# Side-chain changes in a minibinder for a gamma-glutamylcyclotransferase family protein

The target, a gamma-glutamylcyclotransferase family protein from an unclassified Limnohabitans: MSKIVSVFFYGSFMRPEVLAKSAVHPAKFEVAKLNGYDIALDPHANIFPHPMTCVYGILIRASHAELDRLYGVKGVGVFLPEAVLVTVNDTHWVPALCFIPPSRNLQGPDTAYLERLIEAAHLRGLPQDYIARLERFRANKKSPPVRRAQSPRKT

The starting binder, 66 residues long: SQLDEAIEEFEEQNYGNPDIDASFLIQIAKAGKRERDSEGLKRLYEKYSSSNPKFAKAFEEILKER

Predicted structure:
Amino acid sequence: MSKIVSVFFYGSFMRPEVLAKSAVHPAKFEVAKLNGYDIALDPHANIFPHPMTCVYGILIRASHAELDRLYGVKGVGVFLPEAVLVTVNDTHWVPALCFIPPSRNLQGPDTAYLERLIEAAHLRGLPQDYIARLERFRANKKSPPVRRAQSPRKT
Amino acid sequence: SQLDEAIEEFEEQNYGNPDIDASFLIQIAKAGKRERDSEGLKRLYEKYSSSNPKFAKAFEEILKER
Repeated sequence: MSKIVSVFFYGSFMRPEVLAKSAVHPAKFEVAKLNGYDIALDPHANIFPHPMTCVYGILIRASHAELDRLYGVKGVGVFLPEAVLVTVNDTHWVPALCFIPPSRNLQGPDTAYLERLIEAAHLRGLPQDYIARLERFRANKKSPPVRRAQSPRKT
Repeated sequence: SQLDEAIEEFEEQNYGNPDIDASFLIQIAKAGKRERDSEGLKRLYEKYSSSNPKFAKAFEEILKER
């Protein structure tokens, strides 16, 4: 029997259709908070340690095979697993894997990606104050360097 | 306690890899310190310090901060 682990998603994998492309169909999810991290869009969702702030996302249970389908990719980017502790329902701590790009880029937000991220945040019921934080990235008007209008990287 | 619940969640996921286990235990310890759960921290250390030396060393550093 495959081992099941908790995984915290903060980017494109909050979108159910993105999970479905890799045959990942979670029976349930929970809204979760990652304290001590902040989020950037450079040009896609990337998170990094930052005291006194937090990142919201979803917690799901997944098998190693499902994670391999999501992250063990034909794509170009490599995401590195980090051990994090998320909070569910403000009081319940859950150890979870969180996959983070190895470095930050000095690029502005991909606007199409940002709008899909905001839509996913609404769909998943993330707190409105957090969604407002995401919406503030709209004020950053730099276009990201283009990879030929191909699929953007996913988290 | 929140720390005890986190330990239960950690034990359900057991990767069997000492480095990954240490990383999770370190995060639980940091959270326990922030919440000032001295008894929970003591239980965590007693349970895992012998079996995970990497965690034990990091735990002592966590207690010295602040």

All structures and effects here come from computational prediction, and none has been measured.

The site consists mostly of target strands, spanning residues 4–6, 61, 81–85 and 91–97. Binder helix 1 lies along T91, H92 and W93 and reaches R61. The following loop meets V5, S6, P95 and L97, while helix 2 runs past A83 to W93. Each variant is compared with the parent sequence, meaning the best design so far. Mutations always refer to the binder.

## Q2N

Binder Q2, in helix 1, hydrogen-bonds to the backbone of target T91 and rests against T91 and W93. For this binder, Q2N is predicted to hinder binding, and it is dropped. Asparagine keeps the hydrogen bond and the W93 contact but loses the packing on T91, probably because it is shorter. Binder E9 also stops packing on H92 and V94.

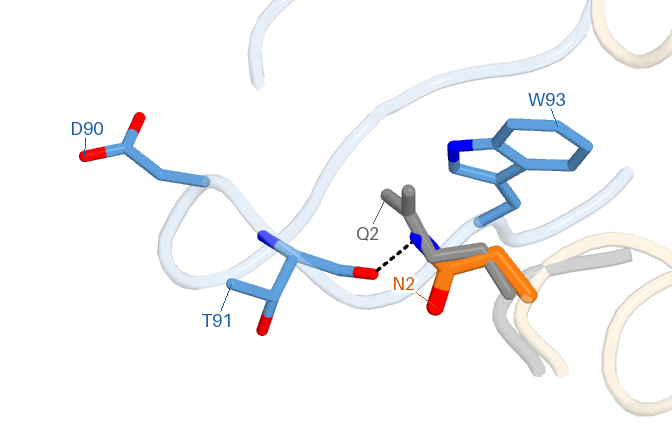
Q2N near target D90, T91 and W93, with the old side chain gray, the new one orange and target residues blue. These views use one predicted model apiece and draw its polar contacts as dashes; the text follows the consensus of the predictions, so the two can differ.

## A6K and A31S

Binder A6, in helix 1, and A31, in helix 2, both sit against target W93. The pair renders the modelled binder far less sticky, so the parent stays. No reliable bound arrangement emerges, leaving no contacts to interpret. A long charged side chain or a hydroxyl may be unwelcome beside the tryptophan ring.

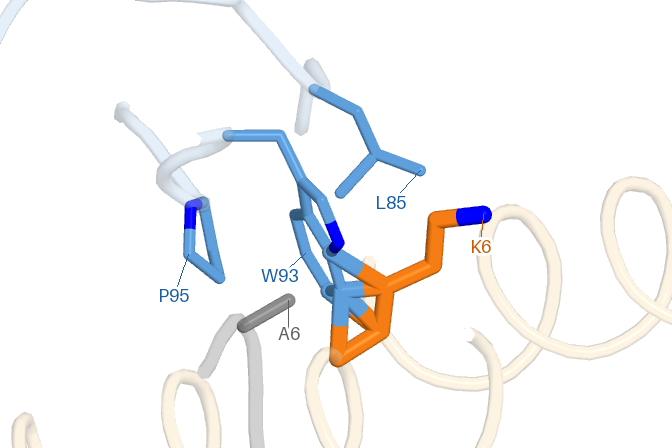
A6K with target L85, W93 and P95.

## Y15F and S23A

Binder Y15, in the loop, lies on target V5 and L97, while S23 in helix 2 grazes A83. Predicted binding after these mutations is better than the parent's, and both are carried forward. The contacts are unchanged and do not explain the gain. Each mutation removes a hydroxyl, which may suit these nonpolar neighbors, and alanine also favors a helix.

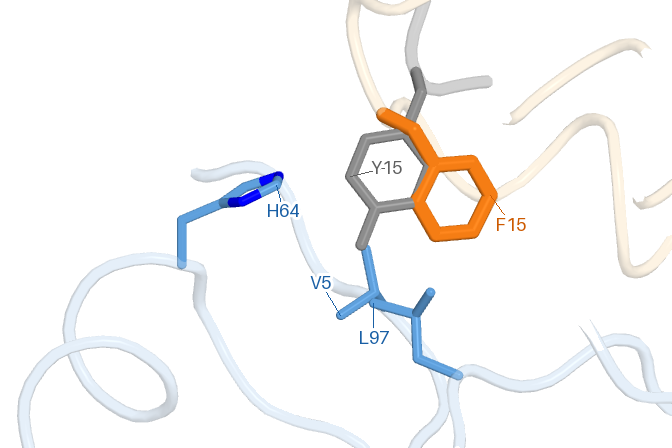
Y15F with target V5, H64 and L97.

## L3F and A31N

Binder L3, in helix 1, only brushes target W93, while A31 sits against it. Predicted affinity for this variant goes down sharply, and it is discarded. F3 now packs on W93 and N31 on L85 and W93, although binder E9 loses V94. Added contact need not help: an amide may be poorly accommodated between hydrophobic residues, or the phenyl ring may crowd the site.

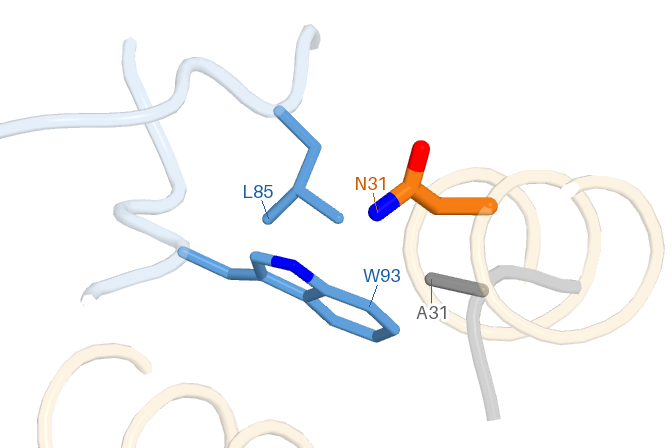
A31N with target L85 and W93.

## L3M, Q27A and E35W

Binder L3 lightly touches target W93. In helix 2, Q27 skims A83 and L85, and E35 lies against W93. With these mutations, the binder appears in the model to bind much less tightly, and none is kept. M3 makes no lasting contact, A27 remains marginal and W35 packs on W93. Binder Q2 trades T91 for a hydrogen bond to W93, and A6 loses W93, suggesting that helix 1 is displaced.

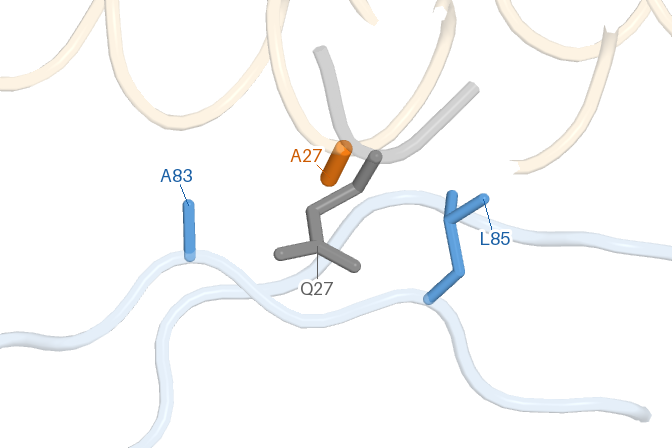
Q27A with target A83 and L85.

## N14D

Binder N14, in the loop, rests against target K3. N14D is predicted to help binding, and it enters the parent sequence. Aspartate keeps that contact, while its backbone gains hydrogen bonds to the I4 backbone and to H64. A negative charge beside the lysine plausibly settles the loop where its main chain can pair with the target strand.

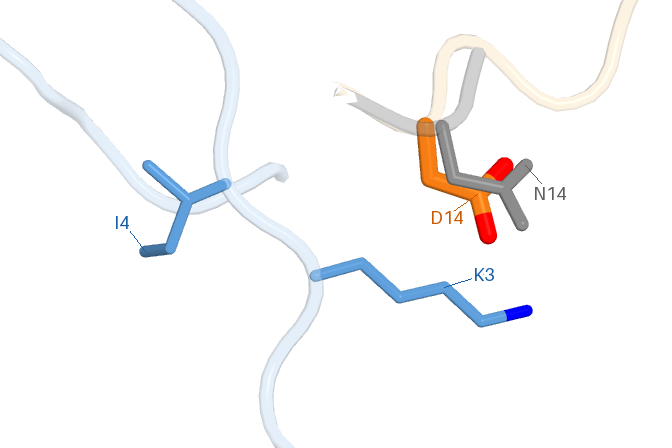
N14D with target K3 and I4.

## E9S

Binder E9, in helix 1, forms a salt bridge with target R61, hydrogen-bonds to H92 and packs on H92 and V94. E9S leaves the modelled binder about as sticky as before, so the parent stands. Serine gives up those interactions and touches P95. The glutamate's polar contacts may barely repay the cost of taking it out of water.

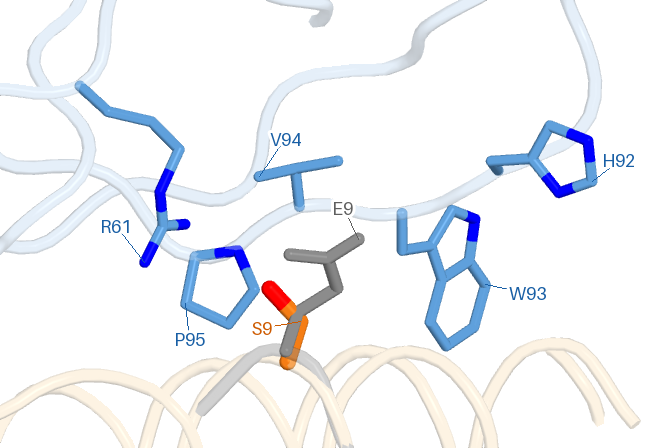
E9S with target R61, H92, W93, V94 and P95.

## E5R and E12R

In helix 1, binder E5 packs on and hydrogen-bonds to target H92, while E12 grazes I4 and R61. Predicted binding after both charge reversals is on par with the parent's, and neither is adopted. R5 preserves the H92 interactions, R12 brings a like charge close to R61, and binder Q27 gains packing on L85. Histidine can donate or accept hydrogen bonds, which may explain the tolerance at position 5.

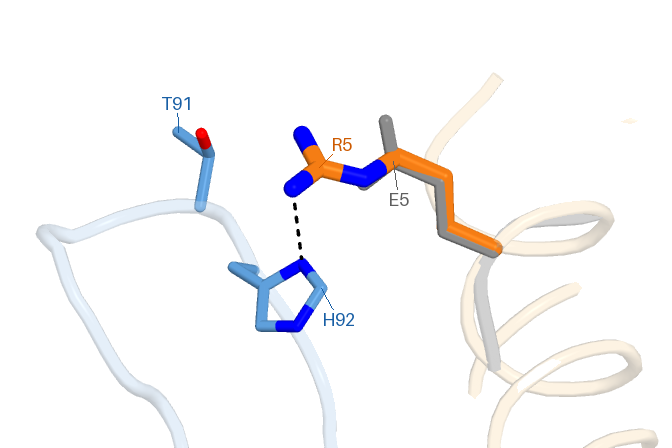
E5R with target T91 and H92.

## Q13E

Binder Q13, in the loop, lies against target V5 and S6 and hydrogen-bonds to the backbones of S6 and P95. Predicted affinity for Q13E falls steeply, and the parent is retained. Glutamate gains a salt bridge to R61 and another hydrogen bond to S6 but loses the bond to P95, and binder D14 loses its pairing with I4. Unlike an amide, a carboxylate cannot donate to a backbone carbonyl, and at this length it may also pull the loop out of place.

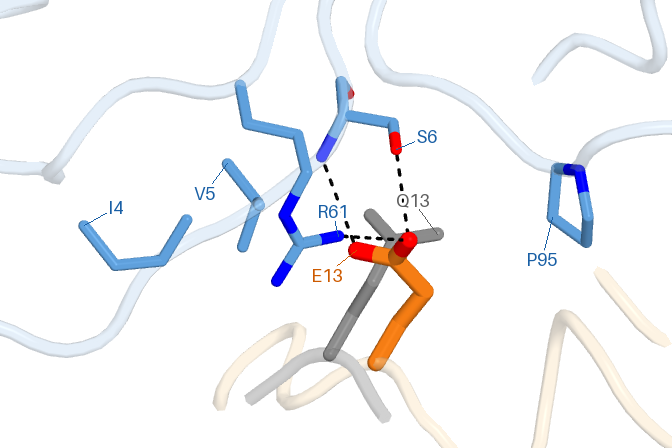
Q13E with target I4, V5, S6, R61 and P95.

## E9Q and A31G

Binder E9 engages target R61, H92 and V94, and A31 rests on W93. With these mutations, the modelled binder appears to bind less tightly, so both are set aside. Q9 hydrogen-bonds to R61 and packs on V94 and P95, while G31 scarcely reaches L85 and W93. Since E9S was tolerated, the likelier cause is glycine, which removes a methyl contact and can loosen a helix.

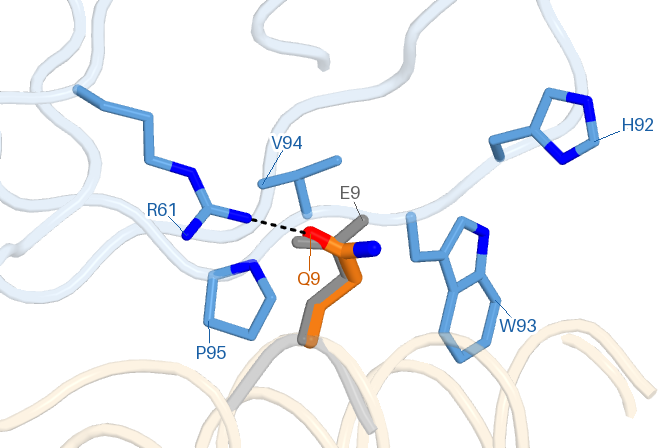
E9Q with target R61, H92, W93, V94 and P95.

## I20L, F24A and Q27L

In helix 2, binder I20 brushes target L97, F24 covers A83, P95, A96 and L97, and Q27 skims A83 and L85. Together these mutations are predicted to help binding, and all pass into the parent sequence. A24 makes little contact, but L20 packs on P81, E82 and L97, and L27 on A83, V84 and L85. Binder F10 gains P95, and F15 gains P95 and A96. Removing the ring may let its neighbors settle onto this largely hydrophobic surface, though no single mutation can be credited.

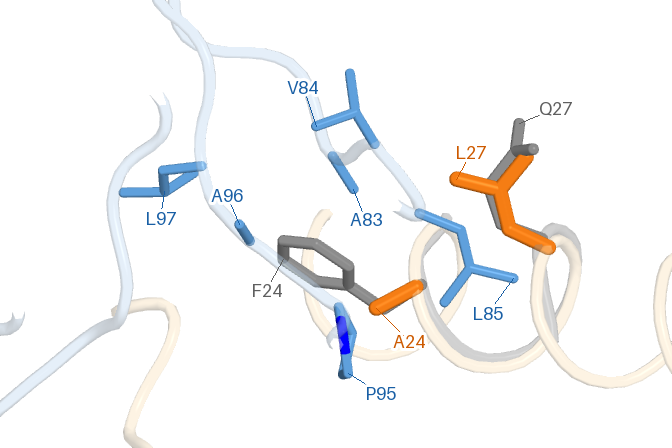
F24A and Q27L with target A83, V84, L85, P95, A96 and L97.

## E5V, A24Y and I28V

Binder E5 hydrogen-bonds to target H92. In helix 2, A24 grazes A83 and P95, and I28 rests on P95. These mutations render the modelled binder much less sticky, and they are rejected. V5 of the binder touches H92 without a hydrogen bond, Y24 packs on L85 and P95, and V28 leaves P95 and only brushes L85 and W93. Renewed bulk at 24 may disrupt the packing, although either valine could contribute.

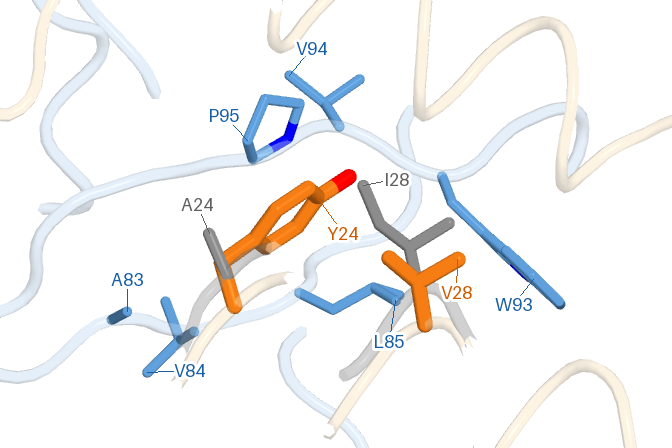
A24Y and I28V with target A83, V84, L85, W93, V94 and P95.

## E9N and Q13D

Binder E9 contacts target R61, H92, V94 and P95, while Q13 meets V5, S6 and P95. Predicted binding after this pair roughly matches that of the parent, which is kept. N9 hydrogen-bonds to the W93 backbone and touches P95. D13, like E13 earlier, loses the P95 bond and pairs with R61, but this time D14 keeps its bond to I4. An acid at 13 can thus be tolerated, perhaps because it is shorter or because the charge at 9 is gone.

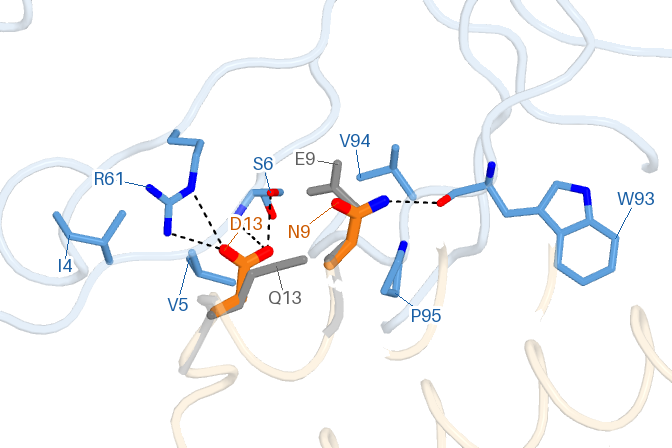
Q13D and E9N with target I4, V5, S6, R61, W93, V94 and P95.

## L27R

Binder L27 lies across target A83, V84 and L85. Predicted affinity for L27R stays about the same, and leucine remains. Arginine keeps V84, forms a salt bridge with E82 and hydrogen-bonds to Y37 and the A83 backbone. These polar interactions seem to offset the lost hydrophobic packing.

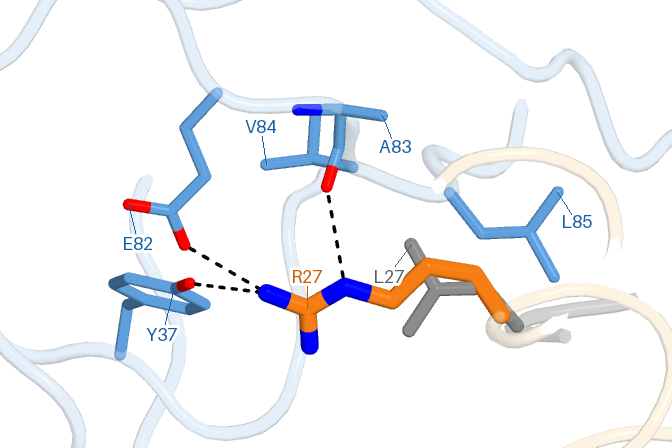
L27R with target Y37, E82, A83, V84 and L85.

## F15H, L27P and E35F

Binder F15 covers target V5, P95, A96 and L97. L27 spans A83 to L85, and E35 rests on W93. With these mutations, the modelled binder appears to bind far less tightly, and the parent is unchanged. H15 has no stable contact, P27 retains only V84, and F35 packs on W93. Losing the hydrophobic ring and putting proline inside a helix are both plausible causes.

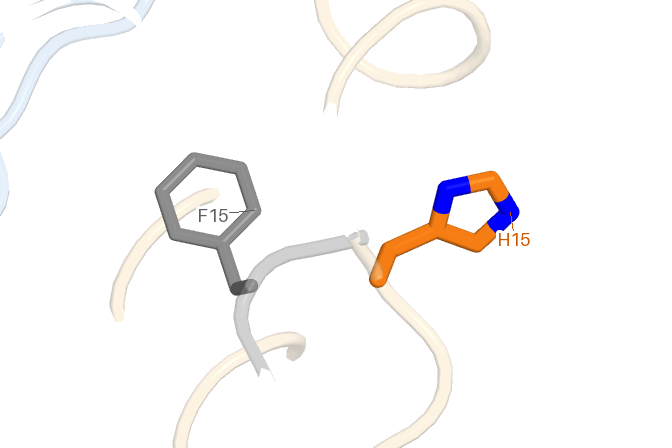
F15H, with the old binder overlaid on the new pose and no target residue near enough to draw.

## A6M, E12Y and D14Y

Binder A6 touches target W93. In the current parent, E12 forms a salt bridge with R61 and D14 forms one with K3. This combination is predicted to hinder binding and is not kept. M6 reaches L85 as well as W93, Y12 grazes I4, and Y14 preserves the backbone hydrogen bonds. Both salt bridges disappear, however, and binder Q2 and L3 lose packing, so lost charge pairing or crowding by methionine could be responsible.

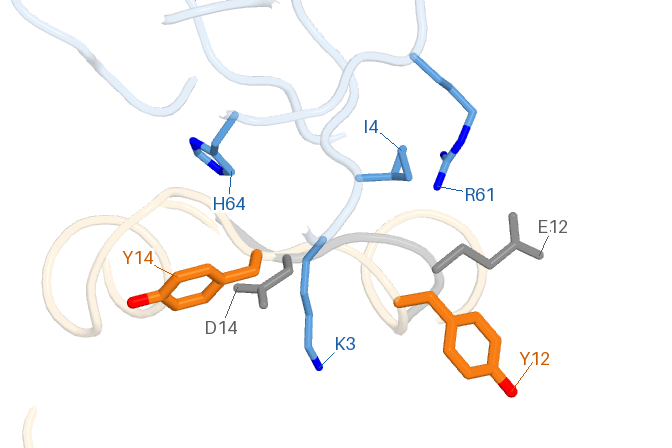
D14Y and E12Y with target K3, I4, R61 and H64.

## E12I

Binder E12 pairs with target R61. E12I makes the modelled binder no more or less sticky to any clear degree, so glutamate stays. Isoleucine packs against the arginine instead, suggesting that the salt bridge is replaceable.

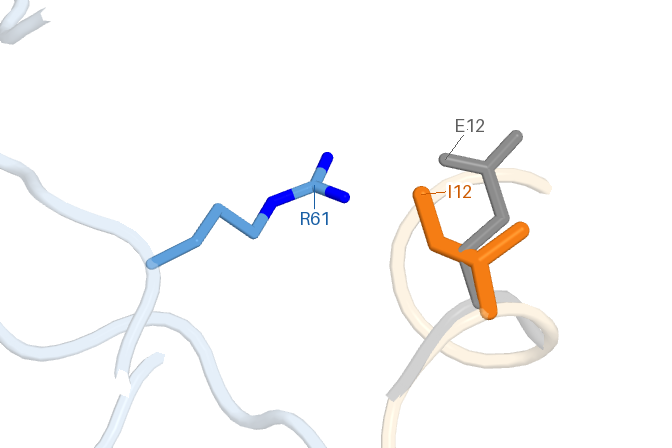
E12I with target R61.

## F15Q, G16A and A23G

Binder F15 sits on target V5, P95, A96 and L97. Its loop neighbor G16 brushes H64, and A23 brushes A83. Predicted binding after these mutations is worse than the parent's, and they are dropped. Neither Q15 nor A16 holds a contact, and G23 remains marginal. As with histidine, a polar residue at 15 leaves the hydrophobic patch, a likely cost, though the glycine changes may also affect the backbone.

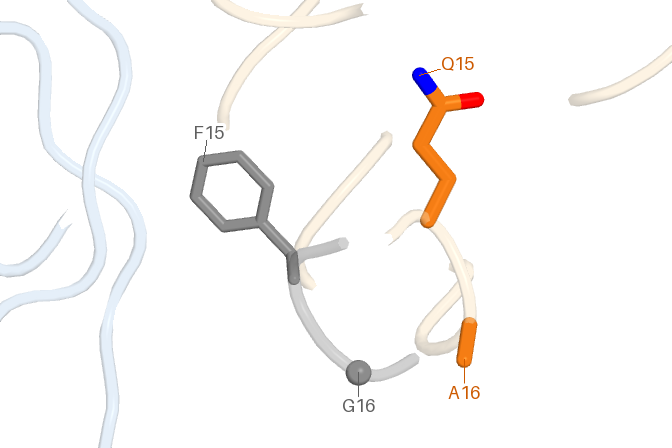
F15Q and G16A, with the old binder overlaid on the new pose and no target residue near enough to draw.

## A6G and E35D

Binder A6 and E35 both rest on target W93. Predicted affinity for this variant is essentially unchanged, and the parent stays. Both smaller residues only graze W93, but binder I28 now packs against it, perhaps compensating.

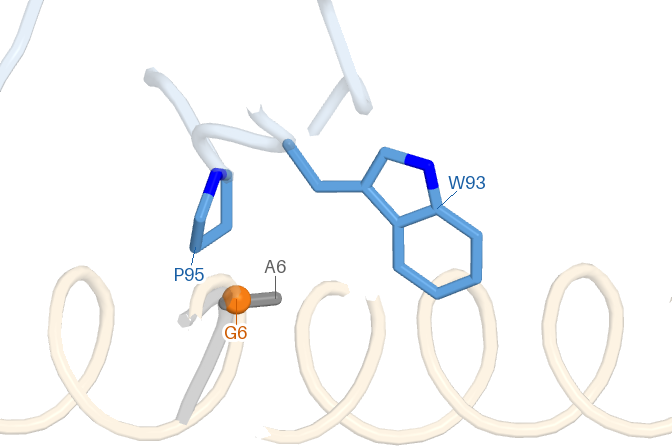
A6G with target W93 and P95.

## The final design

The best design overall carries N14D, Y15F, I20L, S23A, F24A and Q27L. It has a confidently modelled interface and is predicted to bind far better than the starting binder.

Its sequence: SQLDEAIEEFEEQDFGNPDLDAAALILIAKAGKRERDSEGLKRLYEKYSSSNPKFAKAFEEILKER

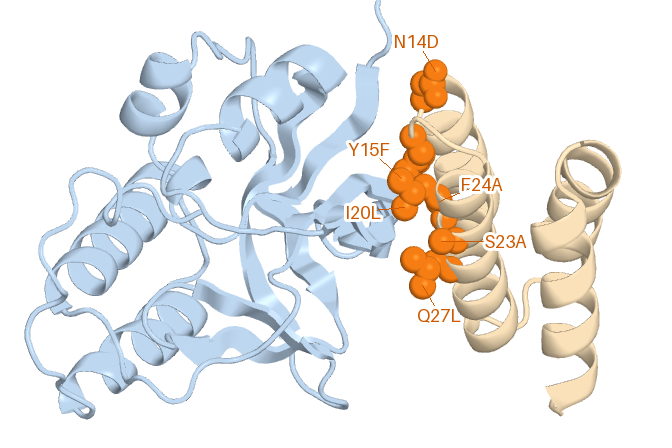
The final complex, with the target pale blue, the binder pale orange and side chains that differ from the start as orange spheres.

## What the target wants from a binder

The predictions favor hydrophobic coverage of target V5, A83–L85 and P95–L97. The best arrangement has phenylalanine at binder position 15, leucines at 20 and 27, a small residue at 24 and isoleucine at 28, although much of this was tested only in combination. Arginine is a workable alternative at 27.

At the polar edge, they favor aspartate at 14 beside target K3, with its backbone paired to I4, and glutamine at both 13 and 2. Positions 5, 9 and 12 are more permissive, and the salt bridges to target R61 appear individually dispensable.

Around target W93, the predictions favor a small residue at binder position 6 and alanine at 31. Every variant that enlarged 6, altered 31 or placed an aromatic at 35 fared worse, though always alongside other mutations. With the same caveat, they discourage polar residues at 15 and proline at 27. Single mutations argue against asparagine at 2 and glutamate at 13, the latter despite its added salt bridge.